# A minibinder against bacterial pyroglutamyl-peptidase I

Target sequence: MKILVSAFEPFGKELINPALEILKLLPDQILNQQVIKLKIPTVRYKSVEAIIEAIERHRPDVVLGLGQAGGRLDITIERIGINVDDYGIEDNEHNMPTDEKIEKHGPDAYFVNLPIKDMMHKLRDEGIASSISNTAGTFVCNHVIYSIRHYCESKQLSIHSGFIHVPYLPEQVIDKPSFPSMPLETMVKAIILAIETIIEKESDMIAS

Starting binder: HRERPLSPFEALNAFDPDADPGSPETQEALAALVEAFERAKRSGSPEAELMQRIFDQILQQALARQAKV

A model of the two together, with the target as the first chain:
């Protein structure tokens, strides 16, 4: 099994992105399965293009995106990507679409096809705060969720894909009173546990 | 005790489709969601119709998952 893990580069006024810092610390193998790491630009369309290029090159069984969700309290596992770009800020190439469809003729939404409830329960059982999110927002992270599922469905690819949002690192909130954060080591453990859960659930399906 | 009404996105995120439908917390979350959609519809927001369709799909997925048990 090959697992492609992507993380967005820093954006806005942040000099770091906790998702990218987690990616740097992930091992190259988890439960004897290959982990392929990909940094992606925080840019409309180019983020998806980078992931699709990696899918075509590596032929992964699983595609997991990681992104920063500043202000969230816990590890949030996304349920769904929705067919709208409505940026509240500019991306790293100054794109700021409002109320635009990602796919003009595509469905309203795609559900993530990872075992998100099992992932959340695994994290909680290990003492890590986690929940399932019913919306990834309408920025580049949502764009990736929707577009990767649309690509896989339209090409009839047997790829399992999803997305996890992580809170700020402690150093990011020194000047943001009352904002929550999570230590890097805790978040690295969380993503490893989530990937282990994916491997265990998807290996049973593949082995049949 | 919310002093401002929830947006459709906020109301959707507060809803747990797997929660006990009889609990006061679930009923309160449903009421807030219905109110958010009705306010958005009255304002003519195109996002209200999309969010309502998204909610319906989330509910249908939860019901289908429960039927497997």
């Amino acid at each position: 099994m090959k697992i492609l893990v992507s993380a967005f580069e820093p954006f806005g006024k942040e000099l770091i992105n906790p998702a990218l810092e987690i990616l740097k610390l992930l091992p190259d193998q988890i439960l004897n399965q290959q982990v392929i790491k990909l940094k992606i630009p925080t840019v409309r369309y180019k983020s998806v293009e980078a992931i699709i290029e990696a899918i075509e090159r590596h032929r992964p069984d699983v595609v997991l995106g990681l992104g920063q969700a500043g202000g969230r309290l816990d590890i949030t596992i996304e349920r769904i990507g929705i067919n709208v770009d409505d940026y509240g800020i500019e991306d790293n190439e100054h794109n700021m679409p409002t109320d635009e469809k990602i796919e003009k003729h595509g469905p309203d939404a795609y559900f993530v096809n990872l075992p998100i409830k099992d992932m959340m329960h695994k994290l909680r059982d290990e003492g890590i705060a986690s929940s399932i999110s019913n919306t990834a927002g309408t920025f580049v992270c949502n764009h990736v969720i929707y577009s990767i599922r649309h690509y896989c469905e339209s090409k009839q690819l047997s790829i399992h894909s999803g997305f996890i949002h992580v809170p700020y690192l402690p150093e990011q909130v020194i000047d943001k009173p009352s904002f929550p954060s999570m230590p890097l080591e805790t978040m690295v453990k969380a993503i490893i546990l989530a990937i282990e859960t994916i491997i265990e659930k998807e290996s049973d399906m593949i082995a049949s | 005790h919310r002093e401002r009404p929830l947006s459709p996105f906020e109301a959707l995120n507060a809803f747990d489709p797997d929660a006990d439908p009889g609990s006061p917390e679930t009923q309160e979350a449903l009421a807030a969601l219905v109110e958010a959609f009705e306010r958005a519809k009255r304002s003519g927001s195109p996002e209200a119709e999309l969010m309502q369709r998204i909610f319906d799909q989330i509910l249908q997925q939860a019901l289908a998952r429960q039927a497997k048990v």

All structures and effects described here are computed, and none has been confirmed by experiment.

## Contacts with the target's Asp108 and Asn134

The first candidate makes the change L50A in the binder's helix 3, where Leu50 rests against the target's Val84 and Asp108. Predicted binding is greatly reduced, and no reliable complex emerges. Alanine is probably too short to cover this surface, and the starting design remains the parent.

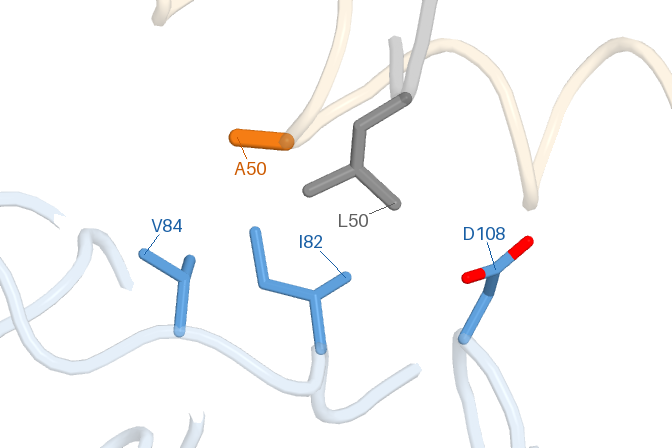
L50A overlaid on the parent's pose near the target's Ile82, Val84 and Asp108, with the old side chain gray, the new one orange and target residues blue. Here and below, any dashes link polar atoms that lie close in one sampled model; the description keeps to bonds found in a majority of the models.

A turn further along, R53Q replaces the arginine that forms a salt bridge with the target's Asp108. This is predicted to be severely damaging, leaving the binder's placement uncertain. Glutamine is polar but neutral, so the lost charge pairing is the likely cause.

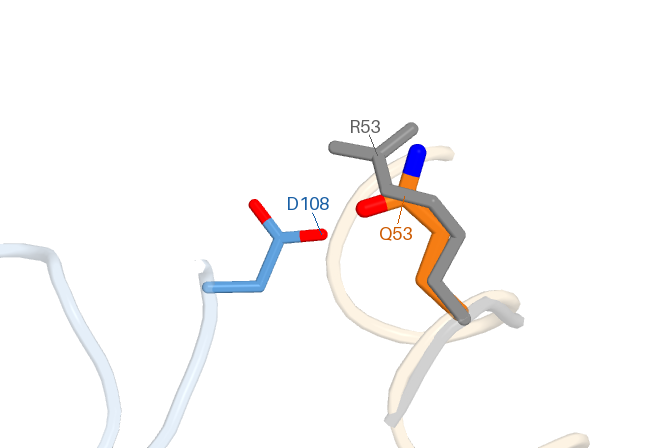
R53Q overlaid on the parent's pose, with the target's Asp108.

P17L alters the loop after helix 1, where Pro17 only grazes the target's Arg79 and Asn134. Predicted binding is sharply reduced, with no dependable pose. Such light contacts do not explain the loss, though proline's rigidity may hold the loop in shape.

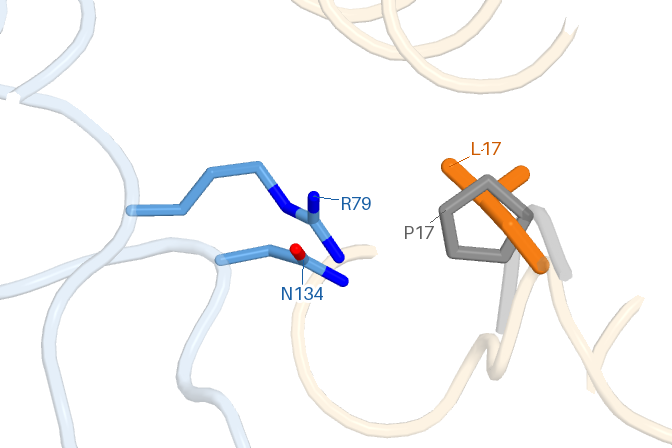
P17L with the target's Arg79 and Asn134.

R53H puts histidine in place of the arginine paired with the target's Asp108. The change is predicted to be highly damaging, and the complex is again poorly defined. Histidine and glutamine are both shorter than arginine and largely uncharged, suggesting a need for reach and positive charge.

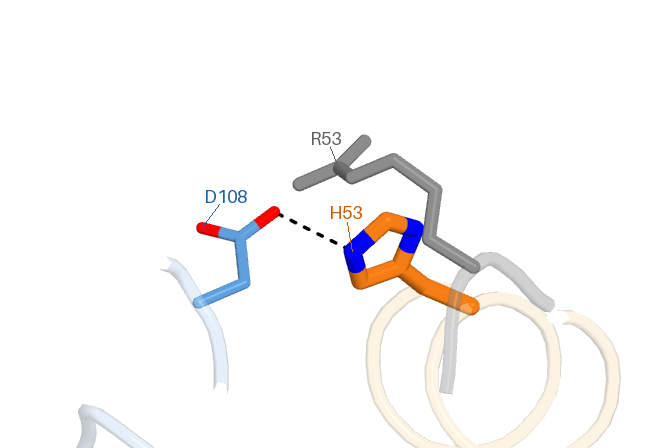
R53H with the target's Asp108.

The next candidate combines N13S and L50F. Asn13, in helix 1, hydrogen-bonds to the target's backbone at Asn134 and Thr135, while Leu50 lies on Val84 and Asp108. Predicted binding is much reduced, and no convincing pose remains. Serine may fall short of the backbone, or phenylalanine may crowd its site, but the effects cannot be separated.

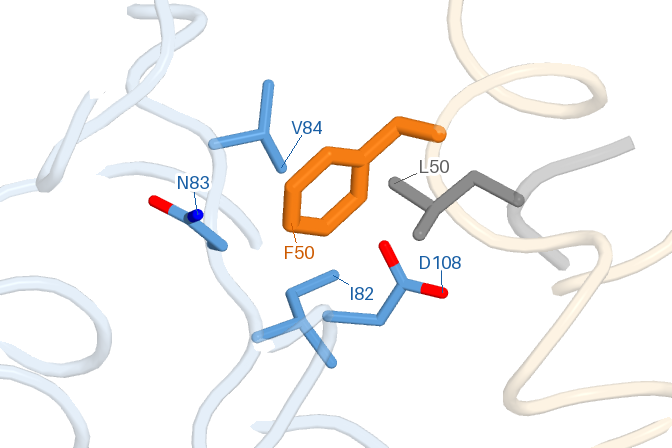
L50F overlaid on the parent's pose, with the target's Ile82, Asn83, Val84 and Asp108.

L12F enlarges a helix 1 residue that lies against the target's Asn134 and hydrogen-bonds to it through the binder's backbone. It is predicted to be very damaging, with no trustworthy placement. The ring may be too bulky for so close an approach. The starting design is still the parent.

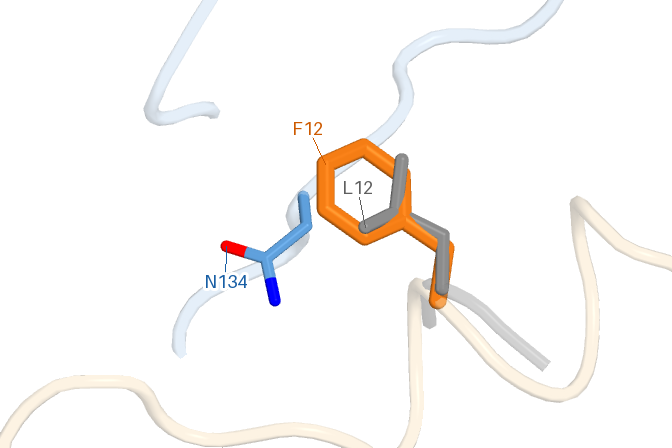
L12F with the target's Asn134.

## Helix 3 along the target's strands

Q57M changes a helix 3 glutamine that leans on the target's Phe111. Predicted binding is improved, and this candidate becomes the parent. Met57 keeps Phe111 and also reaches Ala109; a flexible, nonpolar side chain probably suits these hydrophobic neighbors better than an amide does.

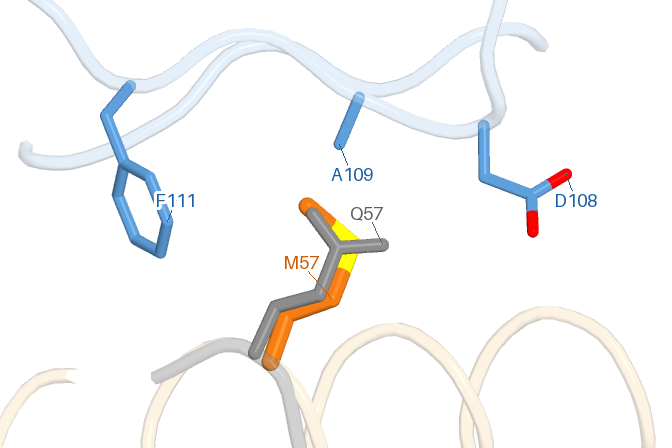
Q57M with the target's Asp108, Ala109 and Phe111.

P46Y and I54V come together, both in helix 3. Pro46 hardly meets the target's Asp99, and Ile54 sits on Ile82 and Asp108. The pair is predicted to be advantageous and is carried forward.

Tyr46 hydrogen-bonds to the target's Asn83 backbone, lies against Val84 and Lys101, and bonds to Asp99 through its own backbone. Val54 retains only Ile82. Elsewhere, the binder's Glu47 gains contacts with Asp86 and Asp99 and its Phe9 with Gly137, while its Asn13 stops packing against Thr135. The broader footprint may explain the gain, though this candidate cannot assign it to either change.

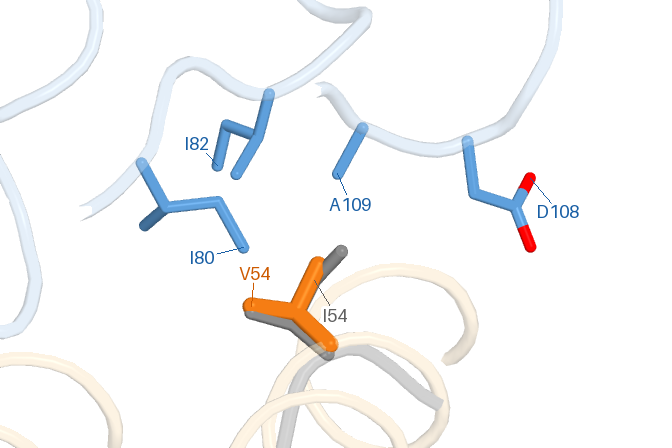
I54V with the target's Ile80, Ile82, Asp108 and Ala109.

## Around the target's Asn134 and Asp86

L12P and D18I replace the leucine against the target's Asn134 and the loop aspartate that forms a salt bridge with its Lys117. Predicted binding is drastically reduced, and the binder has no reliable position. Proline could distort helix 1 and isoleucine cannot pair with lysine, so either or both may be responsible.

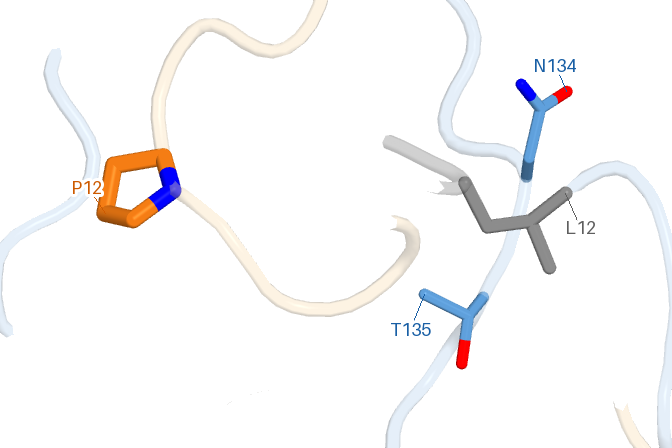
L12P overlaid on the parent's pose, with the target's Asn134 and Thr135.

In helix 3, I58M changes a residue nestled among the target's Arg79, Ile80, Phe111 and Asn134. This is predicted to be damaging. Met58 loses Ile80 in this model but keeps the others; an unbranched, flexible chain may fill the site less snugly than isoleucine.

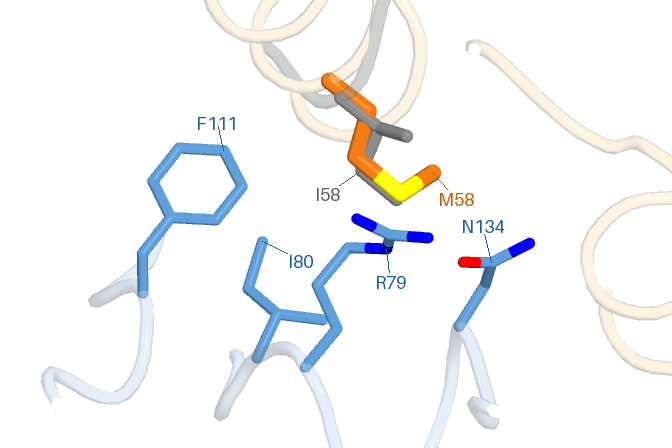
I58M with the target's Arg79, Ile80, Phe111 and Asn134.

E47L removes a negative charge near the target's Asp86 and Asp99. Glu47 touches the former and bonds to the latter through its backbone. Predicted binding is essentially unchanged, so the parent stays. Leu47 keeps both contacts and adds Val84, suggesting that neither the repulsion nor the extra packing matters much.

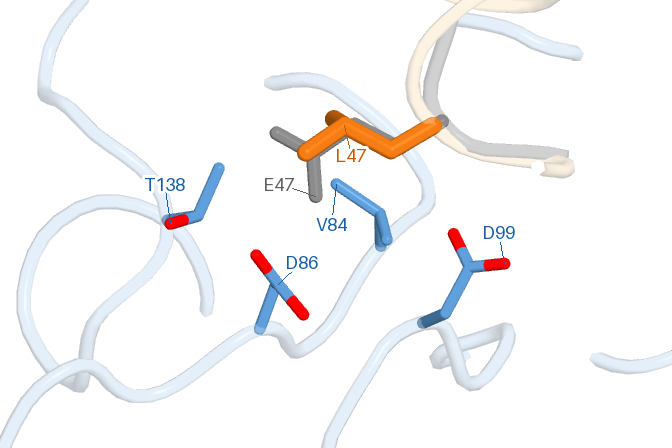
E47L with the target's Val84, Asp86, Asp99 and Thr138.

I58H brings a polar ring to the isoleucine's site among the target's Arg79, Ile80, Phe111 and Asn134. Predicted binding is greatly reduced. His58 gains a hydrogen bond to the Asn134 backbone but loses Phe111, and the bond apparently cannot replace well-fitted hydrophobic packing.

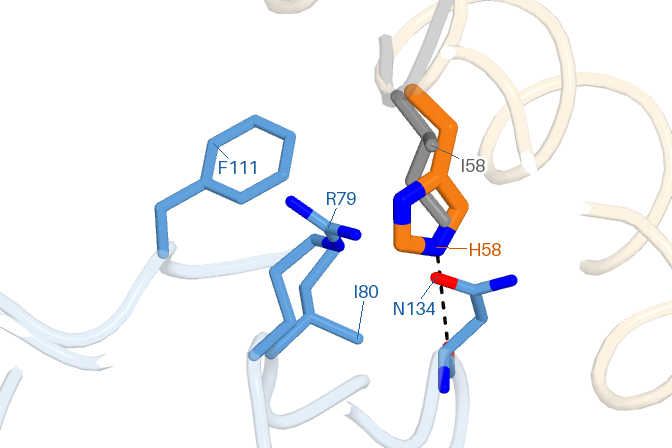
I58H with the target's Arg79, Ile80, Phe111 and Asn134.

F15W changes a loop residue whose backbone hydrogen-bonds to the target's Asn134. The change is predicted to be advantageous, giving a new parent. Trp15 makes the same bond and nothing more, so the contacts do not explain the gain. The larger ring might steady the binder's own loop.

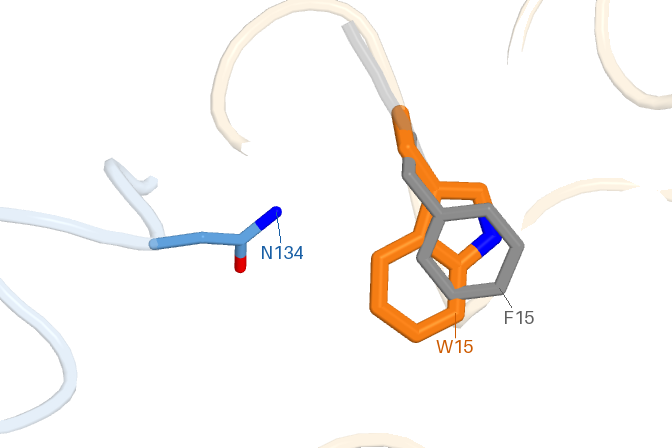
F15W with the target's Asn134.

## The target's Asp99 loop and the site beside Phe111

Y46P restores the original proline, removing the tyrosine that engages the target's Asn83, Val84, Asp99 and Lys101. Predicted binding is reduced. Pro46 touches only Asp99, the binder's Glu47 loses its contact with Asp86 and bond to Asp99, and its Leu50 loses Ile82. This single change shows that tyrosine contributes in the model, probably by anchoring the start of helix 3.

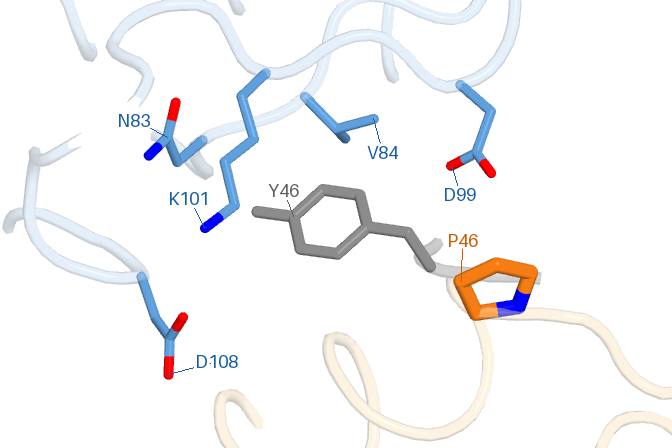
Y46P with the target's Asn83, Val84, Asp99, Lys101 and Asp108.

The next candidate pairs N13Q with S45D. In the parent, Asn13 hydrogen-bonds to the target's Ser133 and the backbone of Asn134 and Thr135, while the loop residue Ser45 just brushes Asp99. Together they are predicted to be strongly damaging.

Gln13 preserves those bonds and packs against Thr135, whereas Asp45 places a negative charge beside Asp99. The binder's Tyr46 trades its backbone bond to Asp99 for simple contact, and its Leu50 loses Asn83. Repulsion is a plausible cause, but strain from the longer glutamine cannot be excluded.

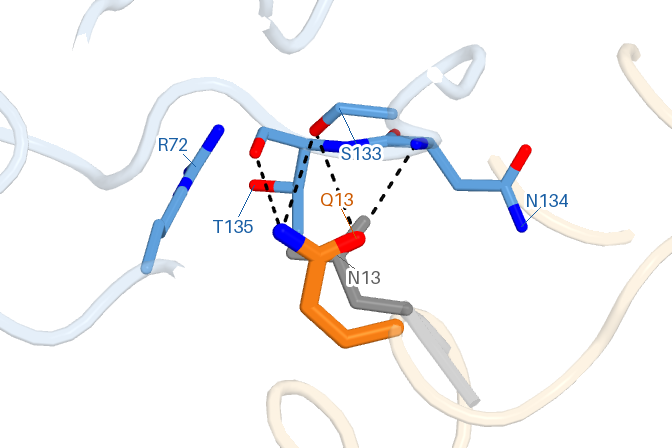
N13Q with the target's Arg72, Ser133, Asn134 and Thr135.

D20P, at a loop position with no lasting target contact, accompanies I58M at the site bounded by the target's Arg79, Ile80, Phe111 and Asn134. Predicted binding is reduced. Pro20 stays clear of the target, and Met58 retains all of isoleucine's neighbors. The binder's Asp18 and Tyr46 gain packing on Lys117 and Asp99 respectively, but its Leu12 stops packing on Asn134 and its Asn13 loses the Thr135 bond. The earlier result makes methionine the likelier cause.

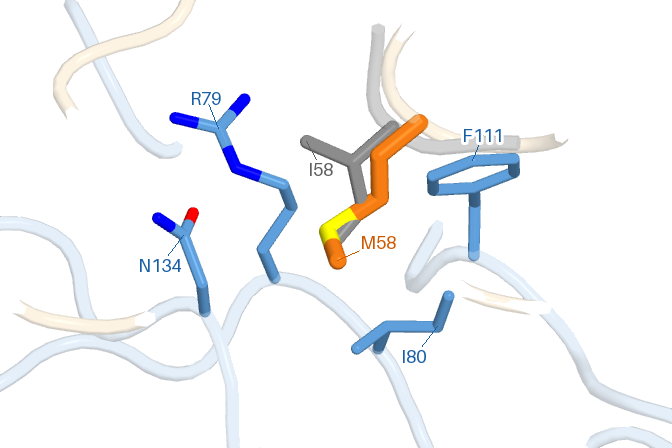
I58M with the target's Arg79, Ile80, Phe111 and Asn134.

E47K reverses the charge of the glutamate beside the target's Asp86 and Asp99. It is predicted to be tolerated, with no clear gain, and is not carried forward. Lys47 forms a salt bridge with Asp86 and keeps the backbone bond to Asp99. Acidic, nonpolar and basic residues all fare alike here, suggesting that the shared backbone bond matters more than the side chain.

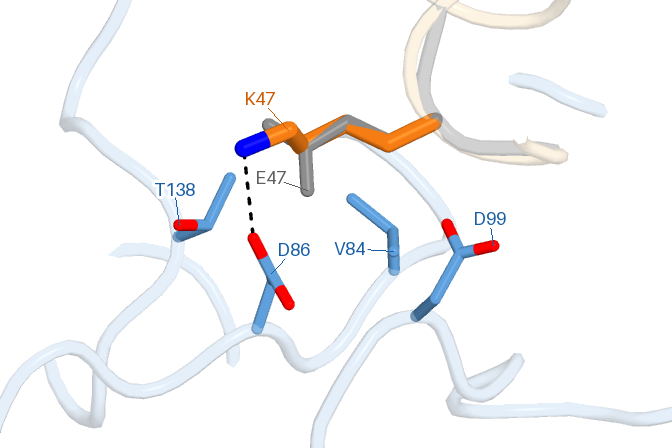
E47K with the target's Val84, Asp86, Asp99 and Thr138.

I58M now appears alone in the Trp15 parent, again replacing the isoleucine against the target's Arg79, Ile80, Phe111 and Asn134. Once more it is predicted to be damaging. Met58 keeps these neighbors, so losing Ile80 cannot be the general explanation. The same Leu12 and Asn13 contacts disappear without D20P, suggesting that methionine's shape unsettles the fit near the target's Asn134.

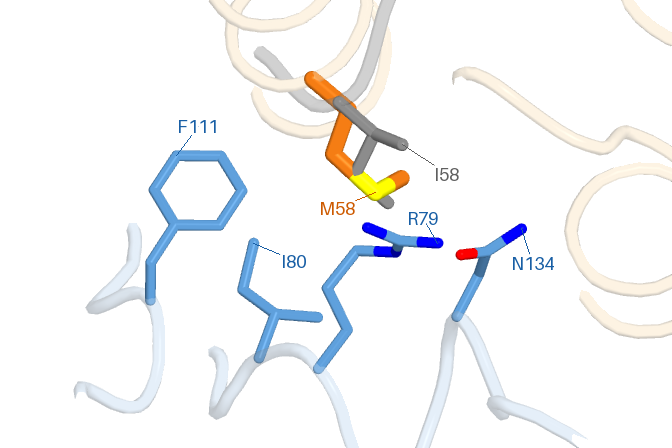
I58M with the target's Arg79, Ile80, Phe111 and Asn134.

## The interface as a whole

The best design carries F15W, P46Y, I54V and Q57M. Its interface is confidently modelled, and predicted binding is greatly improved over the start.

Final binder: HRERPLSPFEALNAWDPDADPGSPETQEALAALVEAFERAKRSGSYEAELMQRVFDMILQQALARQAKV

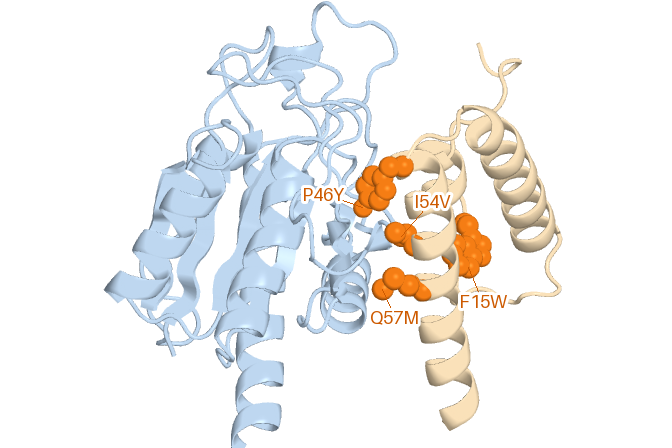
The final complex, with the target pale blue, the binder pale orange and side chains that differ from the start as orange spheres.

The predictions favor a largely nonpolar helix 3 face over the target's Ile82, Val84, Ala109 and Phe111: leucine at binder position 50, methionine at 57 and branched isoleucine at 58. Valine serves at 54, though its own effect is not isolated. Tyr46 adds packing and hydrogen bonding near the target's Asn83, and Arg53 supplies a long, positive partner for Asp108. Position 47 accepts varied chemistry.

Around the target's Ser133 to Thr135, the predictions favor keeping the binder's Leu12 and the hydrogen-bonding Asn13, with Trp15 and Pro17 in the following loop. Asp18 pairs with the target's Lys117, although Asn13 and Asp18 are tested only alongside other changes.

The predictions argue against alanine at binder position 50, loss of the charge at 53, an aromatic ring at 12, leucine at 17, proline at 46, and methionine or histidine at 58. More tentatively, they discourage an acid at 45, beside the target's Asp99.